Side-chain requirements of a minibinder for a Streptomyces acyl carrier protein

The site on this Streptomyces acyl carrier protein posed a problem of mixed chemistry. Its exposed leucine and methionine side chains lay among serines and many acidic residues, with arginines nearby. A binder had to cover the nonpolar patch without stranding the polar groups around it or bringing like charges together.

Target sequence: MELAVDSEELRTIVAESLELEPEEVGDGDHFAEDLGMDSLMVLEISSRLEQRYSISVKDESIGSVENLTELRGLVESLLAGESAA

Starting design, a 92-residue minibinder: SPSRSFSAEELLRMAEQIRGMSLEDLRRFVRSEENRQMIKYAPYVMFPGRPADRELEMLLNGSLEEQQTAYGVLKKMANLMTPEPVRRLLAQ

Backbone model:
């Protein structure tokens, strides 16, 4: 599968939603425990991803994603599903 | 803090209205101070968190992209505001 998502674009989306600088969002940092993600931030990340990638993101999907690496996997999976359809 | 307490019925009516609104309808809706207060403090009713100040600022004064993001957030919030969760939380 060659559907690669730009990790830096995702880092920027997460950082903006969490009101952090991109340099503060490490690939393995836990969104809730390390970075302070709350419920509104989950909804904001979902909304930004839907706009940027033209995908549909269930809020509970973002809520179960623990870090940037997992988020990239989720977005790539959703884009692959869009492509297959 | 809000200027007054809001009942479950008021919050549920607001959520139903928001679910039917376009971006421009929602921007118009939040020009009322009372409507802004209900939206701003709805997260306290639904989830631990913060007032929706940033979302309201993006909706009113943001770029088109920011307005669309805030619109999506508020629609998602409204979709979570169904009768049982709202009434249960306000009964606490």
């Amino acid at each position: 599968m060659e559907l690669a998502v730009d990790s830096e674009e995702l880092r920027t989306i997460v950082a903006e939603s969490l009101e952090l600088e991109p340099e503060e969002v490490g690939d393995g940092d836990h969104f809730a425990e390390d970075l302070g993600m709350d419920s509104l931030m989950v909804l904001e990340i979902s909304s930004r991803l839907e706009q940027r990638y033209s995908i549909s993101v269930k809020d509970e999907s973002i809520g179960s994603v623990e870090n940037l690496t997992e988020l990239r996997g989720l977005v790539e999976s959703l884009l692959a599903g869009e492509s297959a359809a | 803090s809000p200027s007054r307490s809001f009942s479950a019925e008021e919050l549920l009516r607001m959520a139903e209205q928001i679910r039917g609104m376009s971006l421009e309808d929602l921007r118009r809706f939040v020009r009322s101070e009372e409507n802004r207060q209900m939206i701003k403090y709805a997260p306290y009713v639904m989830f631990p968190g913060r007032p929706a100040d940033r979302e309201l600022e993006m909706l009113l004064n943001g770029s088109l992209e920011e307005q669309q993001t805030a619109y999506g957030v508020l629609k998602k919030m409204a979709n979570l505001m169904t009768p049982e969760p709202v009434r249960r939380l306000l009964a606490q």

All structures and changes in binding described here came from computation, and none from experiment. Each variant was built on the current lead, initially the starting design, and compared with it. Residues belong to the binder unless assigned to the target.

(1) The first variant combined R50L, E65Q, V73T and K76A. Loop residue R50 had formed a salt bridge with target D38 and touched target L40. In helix 5, E65 had grazed target Q51, V73 had rested on target L43 and E44, and K76 had lain along target L43, S46 and S47 to pair with E50. Predicted binding was greatly reduced, and no reliable complex emerged. Removing positive charges and nonpolar bulk together probably cost too much.

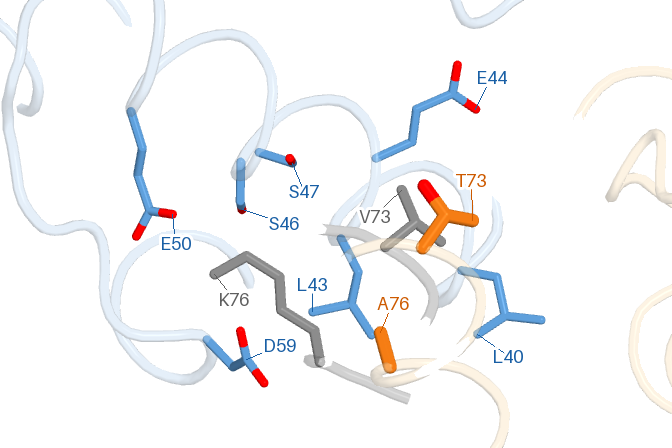
Binder replacements K76A and V73T near target L43, E44 and E50, with old side chains gray, new ones orange and target residues blue. Dashes in these pictures mark polar contacts in a single prediction; the text counts only contacts that most of the models share.

(2) P43L, V73T and K76M altered the helix 3 proline that touched target L40, the valine over target L43 and E44, and the lysine paired with target E50. The variant ranked far lower, with its placement uncertain. Methionine offered lysine's length without its charge, which suggested that the salt bridge mattered, although the recurring V73T was equally suspect.

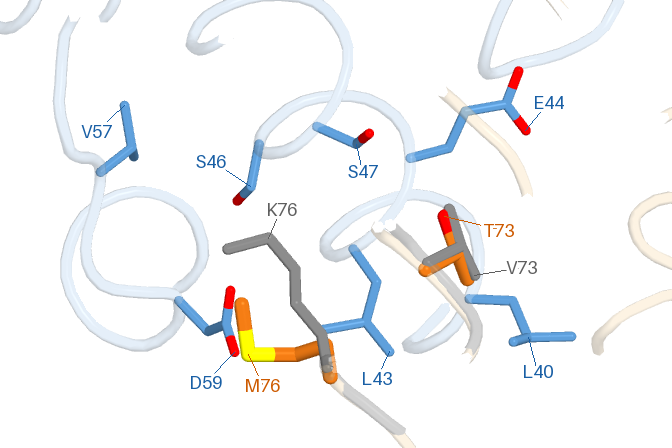
K76M and V73T near target L43, E44 and S47, with the variant laid onto the earlier pose.

(3) F47H and E55Y replaced a loop phenylalanine against target S39 and a helix 4 glutamate close to the like charge of target E44. Predicted binding was improved, and both were carried into a new lead. Y55 packed against target L40 and E44, hydrogen-bonding to the backbone of the former and to the latter. H47 and V45 now met target L40, while P43 left it and R50 moved to target M41. Exchanging repulsion for packing and hydrogen bonds was the likeliest explanation, though neither replacement was tested alone.

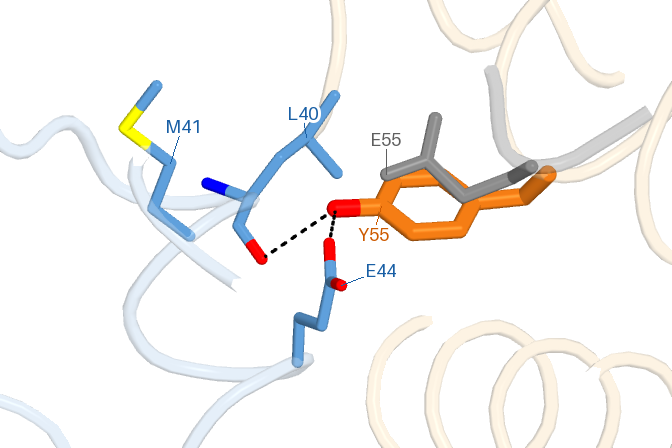
E55Y beside target L40, M41 and E44.

(4) M38I, V45L, H47F and T69I came next. M38 had made no lasting contact, V45 and H47 had touched target L40, and T69 had contacted target R48 and hydrogen-bonded to S47 and Q51. Predicted binding was essentially unchanged, so the lead stood. F47 reached target S39 and L43, but L45 lost its contact and I69, lacking a hydroxyl, gave up the bond to target Q51. Gains and losses may have cancelled.

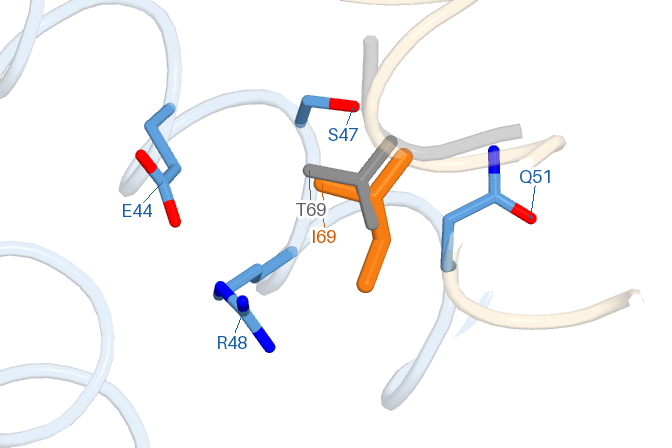
T69I beside target S47, R48 and Q51.

(5) P48K and N79E added charges in the loop and helix 5, where neither old residue had steadily touched the target. The variant ranked about level with the lead and was not adopted. The new side chains also found no lasting partner, which probably explained their small effect.

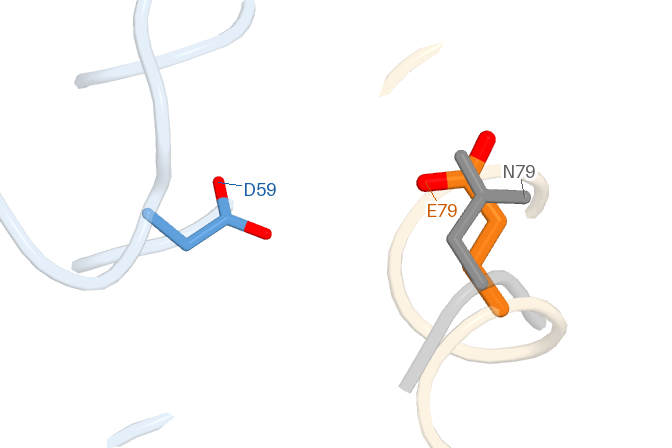
N79E shown with target D59.

(6) Q67M, T69I, G72S and L80R all lay in helix 5. Q67 had lacked a steady contact, T69 had engaged target S47, R48 and Q51, G72 had skimmed target S47, and L80 had only brushed target L43 and D59. This was a better predicted binder and became the lead. S72 hydrogen-bonded to target S47, while R80 lay against target L43 and formed a salt bridge with D59. I69 packed on target S47, R48 and Q51, and M67 made no lasting contact. Since T69I had brought no net gain in variant 4, the new polar pairings seemed the likelier source.

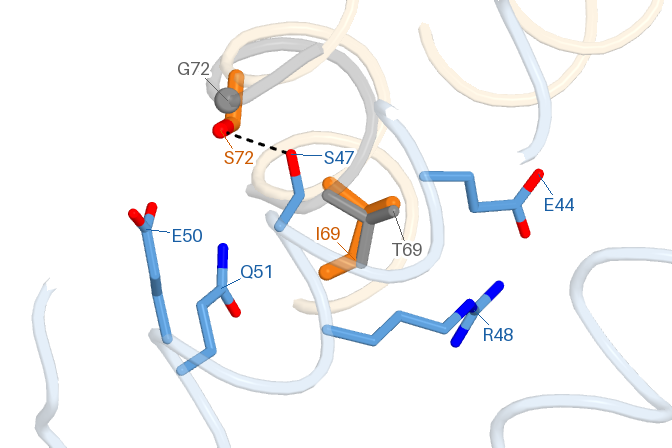
T69I and G72S near target S47, R48 and Q51.

(7) V73L and K76R enlarged the valine on target L43 and E44 and the lysine that crossed target L43 and S47 to reach E50. The result was expected to be a much weaker binder. Yet L73 kept its packing, and R76 retained the salt bridge while adding another to target D59 and hydrogen bonds to target S47 and the V57 backbone. These contacts did not explain the decline, although crowding was possible.

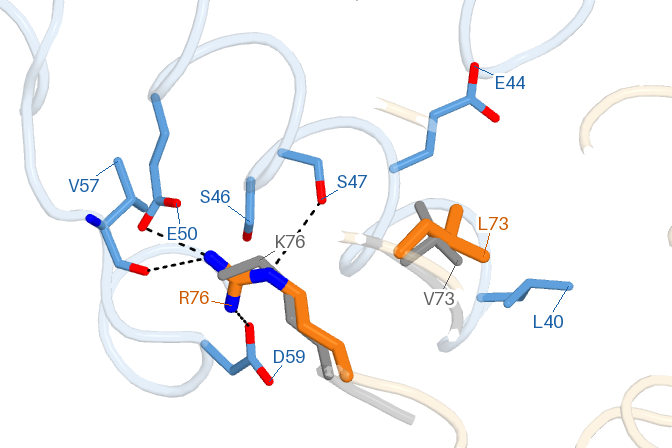
K76R and V73L near target E44, S47, E50 and D59.

(8) S22E, K40R and H47F changed two residues without steady target contacts and the histidine, which now rested on target S39. By the model, the variant was far less likely to bind, and its docking was unresolved. Phenylalanine had been tolerated in variant 4, casting suspicion on the other replacements, but the contacts offered no explanation.

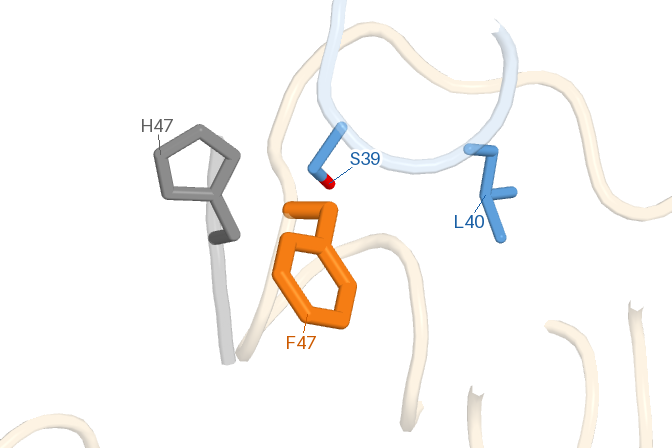
H47F near target S39 and L40, with the variant laid onto the earlier pose.

(9) I69F and R80H put rings in place of the isoleucine against target S47, R48 and Q51 and the arginine paired with target D59. Predicted binding fell sharply, leaving no dependable pose. Phenylalanine may have been too bulky, and histidine, shorter and mostly neutral, was unlikely to preserve the salt bridge.

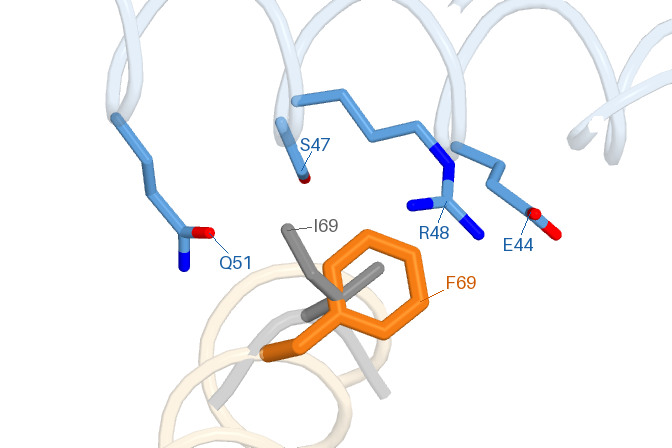
I69F beside target S47, R48 and Q51.

(10) P43L, R54T, E65I and I69E were made together. P43 had regained contact with target L40, E65 had grazed target Q51 and R52, and I69 had covered target S47, R48 and Q51. R54, in helix 4, had touched target E19, bonded to the E16 backbone and paired with E44, despite the nearby positive R48. The variant ranked much lower and could not be placed reliably. Threonine probably could not span arginine's partners, and E69 put a charge where nonpolar packing had been.

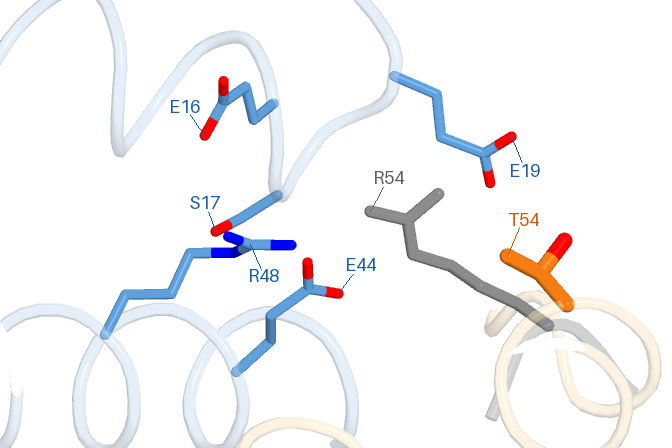
R54T near target E16, E19 and E44, with the variant laid onto the earlier pose.

(11) R50Q, Y55R and S72P replaced the arginine against target M41, the tyrosine on target L40 and E44, and the serine bonded to target S47. This was a far poorer predicted binder, with no trustworthy complex. Losing the aromatic ring and both hydroxyls plausibly contributed, and proline may also have distorted helix 5.

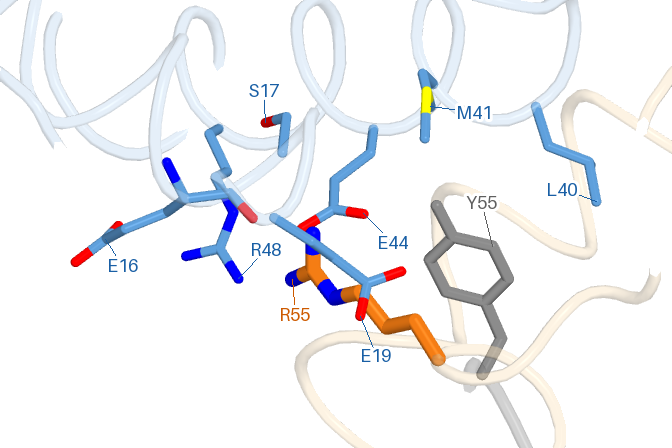
Y55R near target L40 and E44, with the variant laid onto the earlier pose.

(12) Y44H and H47F changed a helix 3 tyrosine without steady contacts and the histidine on target S39. Predicted binding stayed about the same, and the lead was retained. H44 found no partner and F47 occupied the same spot, suggesting that either ring served at position 47.

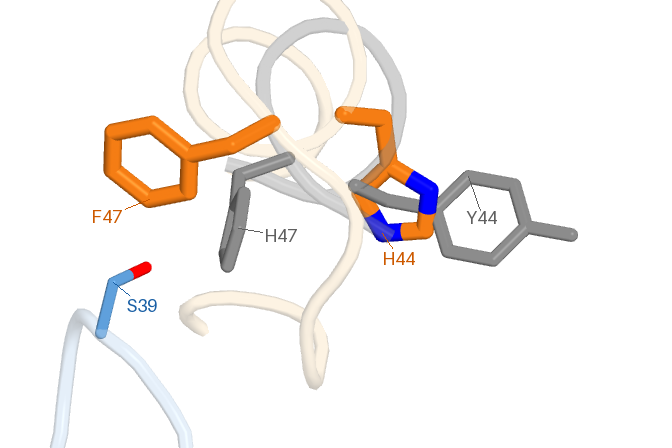
H47F and Y44H shown with target S39.

(13) P43W and K76F introduced aromatic residues for the proline on target L40 and the lysine paired with target E50. Predicted binding was severely reduced, and no convincing pose remained. Phenylalanine could not form the salt bridge, echoing the losses of K76 in variants 1 and 2, though tryptophan's bulk may also have interfered.

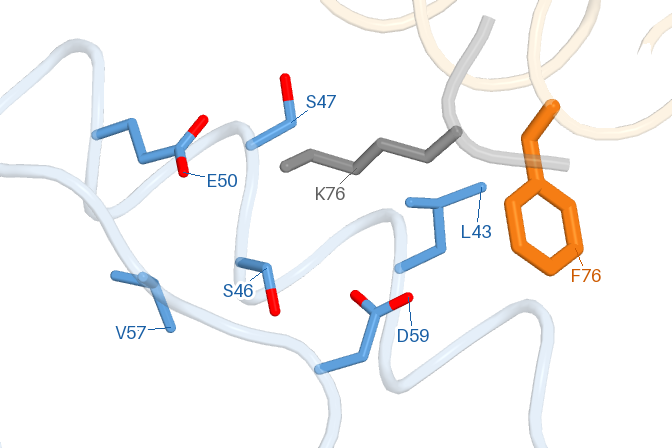
K76F near target L43, S47 and E50.

(14) Q68S, V73Y and M77F lay along helix 5. Q68 and M77 had made only glancing contact with target Q51 and L43, respectively, whereas V73 had sat against target L43 and E44. The variant ranked far below the lead, without a settled binding mode. As in variant 7, enlarging residue 73 may have forced the helices apart.

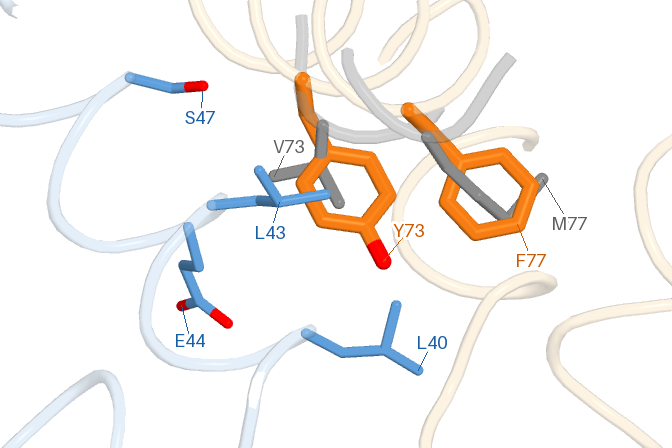
V73Y and M77F near target L40, L43 and E44.

(15) P43L, G49R, R50Y and I69H replaced the proline on target L40, a loop glycine without steady contacts, the arginine on target M41 and the isoleucine over target S47, R48 and Q51. A much weaker binder was predicted. Y50 touched target L40 and H69 contacted target E44 and S47, but L43 and R49 only skimmed the surface. R54 lost its bonds to target E16 and E44, suggesting a costly shift of the interface.

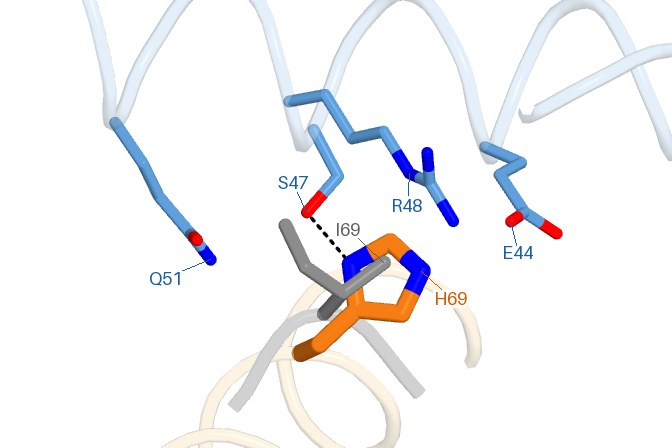
I69H near target E44, S47, R48 and Q51.

(16) G49D, R54V, E65Q and R80D changed that glycine, the glutamate grazing target Q51 and R52, and the arginines paired with target E44 and D59. Predicted binding was reduced. V54 scarcely reached target E19 and Q65 only brushed target Q51, while D49 and D80 approached target D38 and D59, respectively. Lost salt bridges and new repulsion probably both contributed.

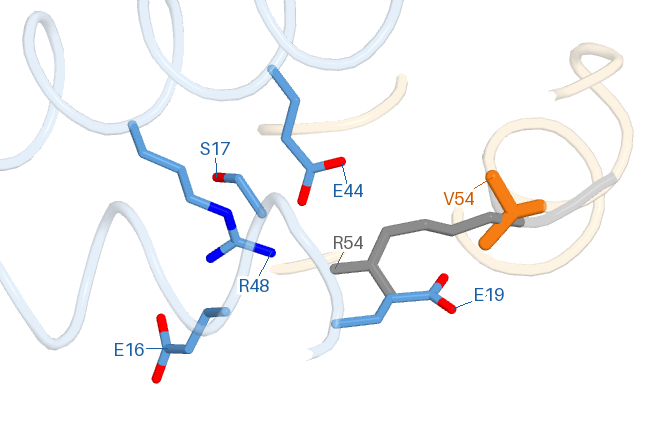
R54V near target E16, E19 and E44.

(17) S3R and S5R replaced serines near the amino terminus, neither in lasting contact with the target. Predicted binding was little altered, and the lead stayed. The arginines found no partners either, so positive charge away from the site appeared to offer nothing.

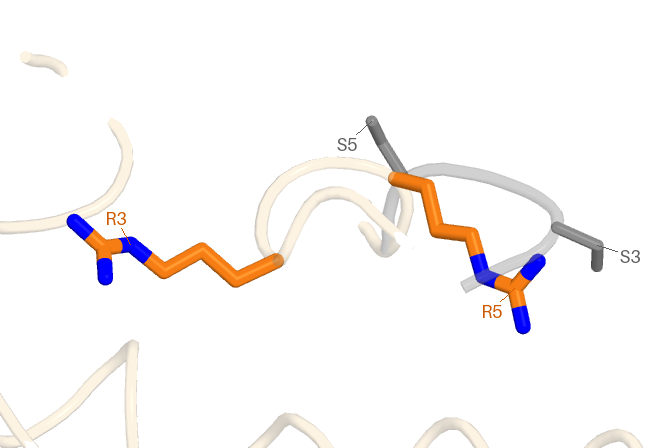
S3R and S5R, with the old binder laid onto the new pose and no target residue near enough to draw.

(18) Q37D, P43F and H47F changed a helix 3 glutamine without steady contacts, the proline on target L40 and the histidine on target S39. The variant ranked higher and became the lead. D37 made no lasting contact, but both phenylalanines packed against target L40, and F47 also reached target L43. R50 regained target L40 and E65 paired with target R52, although V73 left target L43. Because H47F had brought no gain in earlier combinations, the rings may have covered the leucines cooperatively. Leucine and tryptophan at position 43 had appeared only in much poorer predicted binders, but always with other interface replacements.

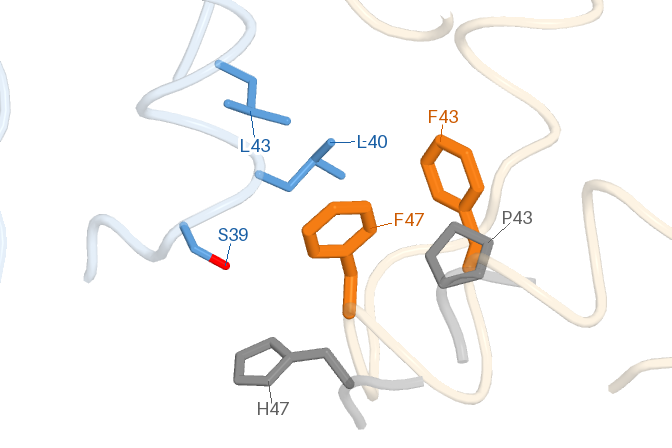
H47F and P43F near target S39, L40 and L43, with the old binder laid onto the new pose.

Variant 18 was the best design overall, ranking far above the start with a confidently modelled interface. It carried Q37D, P43F, E55Y, Q67M, T69I, G72S and L80R, with position 47 restored to phenylalanine.

Final design: SPSRSFSAEELLRMAEQIRGMSLEDLRRFVRSEENRDMIKYAFYVMFPGRPADRYLEMLLNGSLEEMQIAYSVLKKMANRMTPEPVRRLLAQ

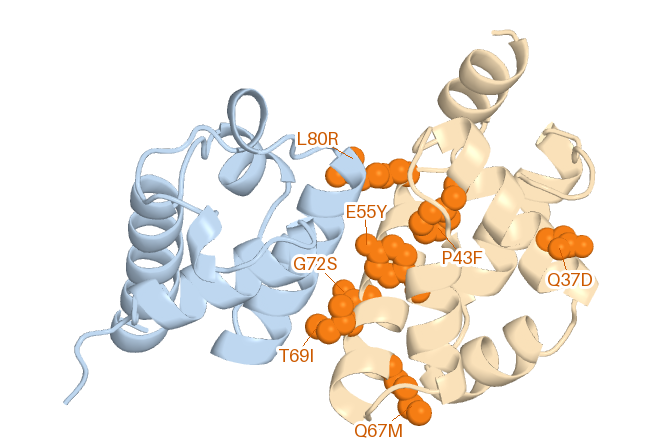
The final complex, with the target pale blue, the binder pale orange and side chains that differ from the start as orange spheres.

The predictions favored aromatic cover for the target's leucine patch, supplied by F43 and F47, together with Y55, whose hydroxyl could also satisfy target E44. Around the patch they favored long, positive side chains facing specific carboxylates: R50, R54, K76 and R80 opposite target D38, E44, E50 and D59, respectively. Along helix 5 they favored compact residues, namely I69 against target R48 and Q51, S72 bonded to target S47, and V73 against target E44. At the edge, Q68 and E65 met target Q51 and R52.

The predictions disfavored acidic residues facing the target's carboxylates, removal of the paired positive charges, rings at position 69, and proline at 72. Every variant that altered V73 or K76 ranked far lower, even with conservative replacements, and added charge away from the site brought no predicted benefit. Since replacements were always made in groups, these preferences remained inferences about each position.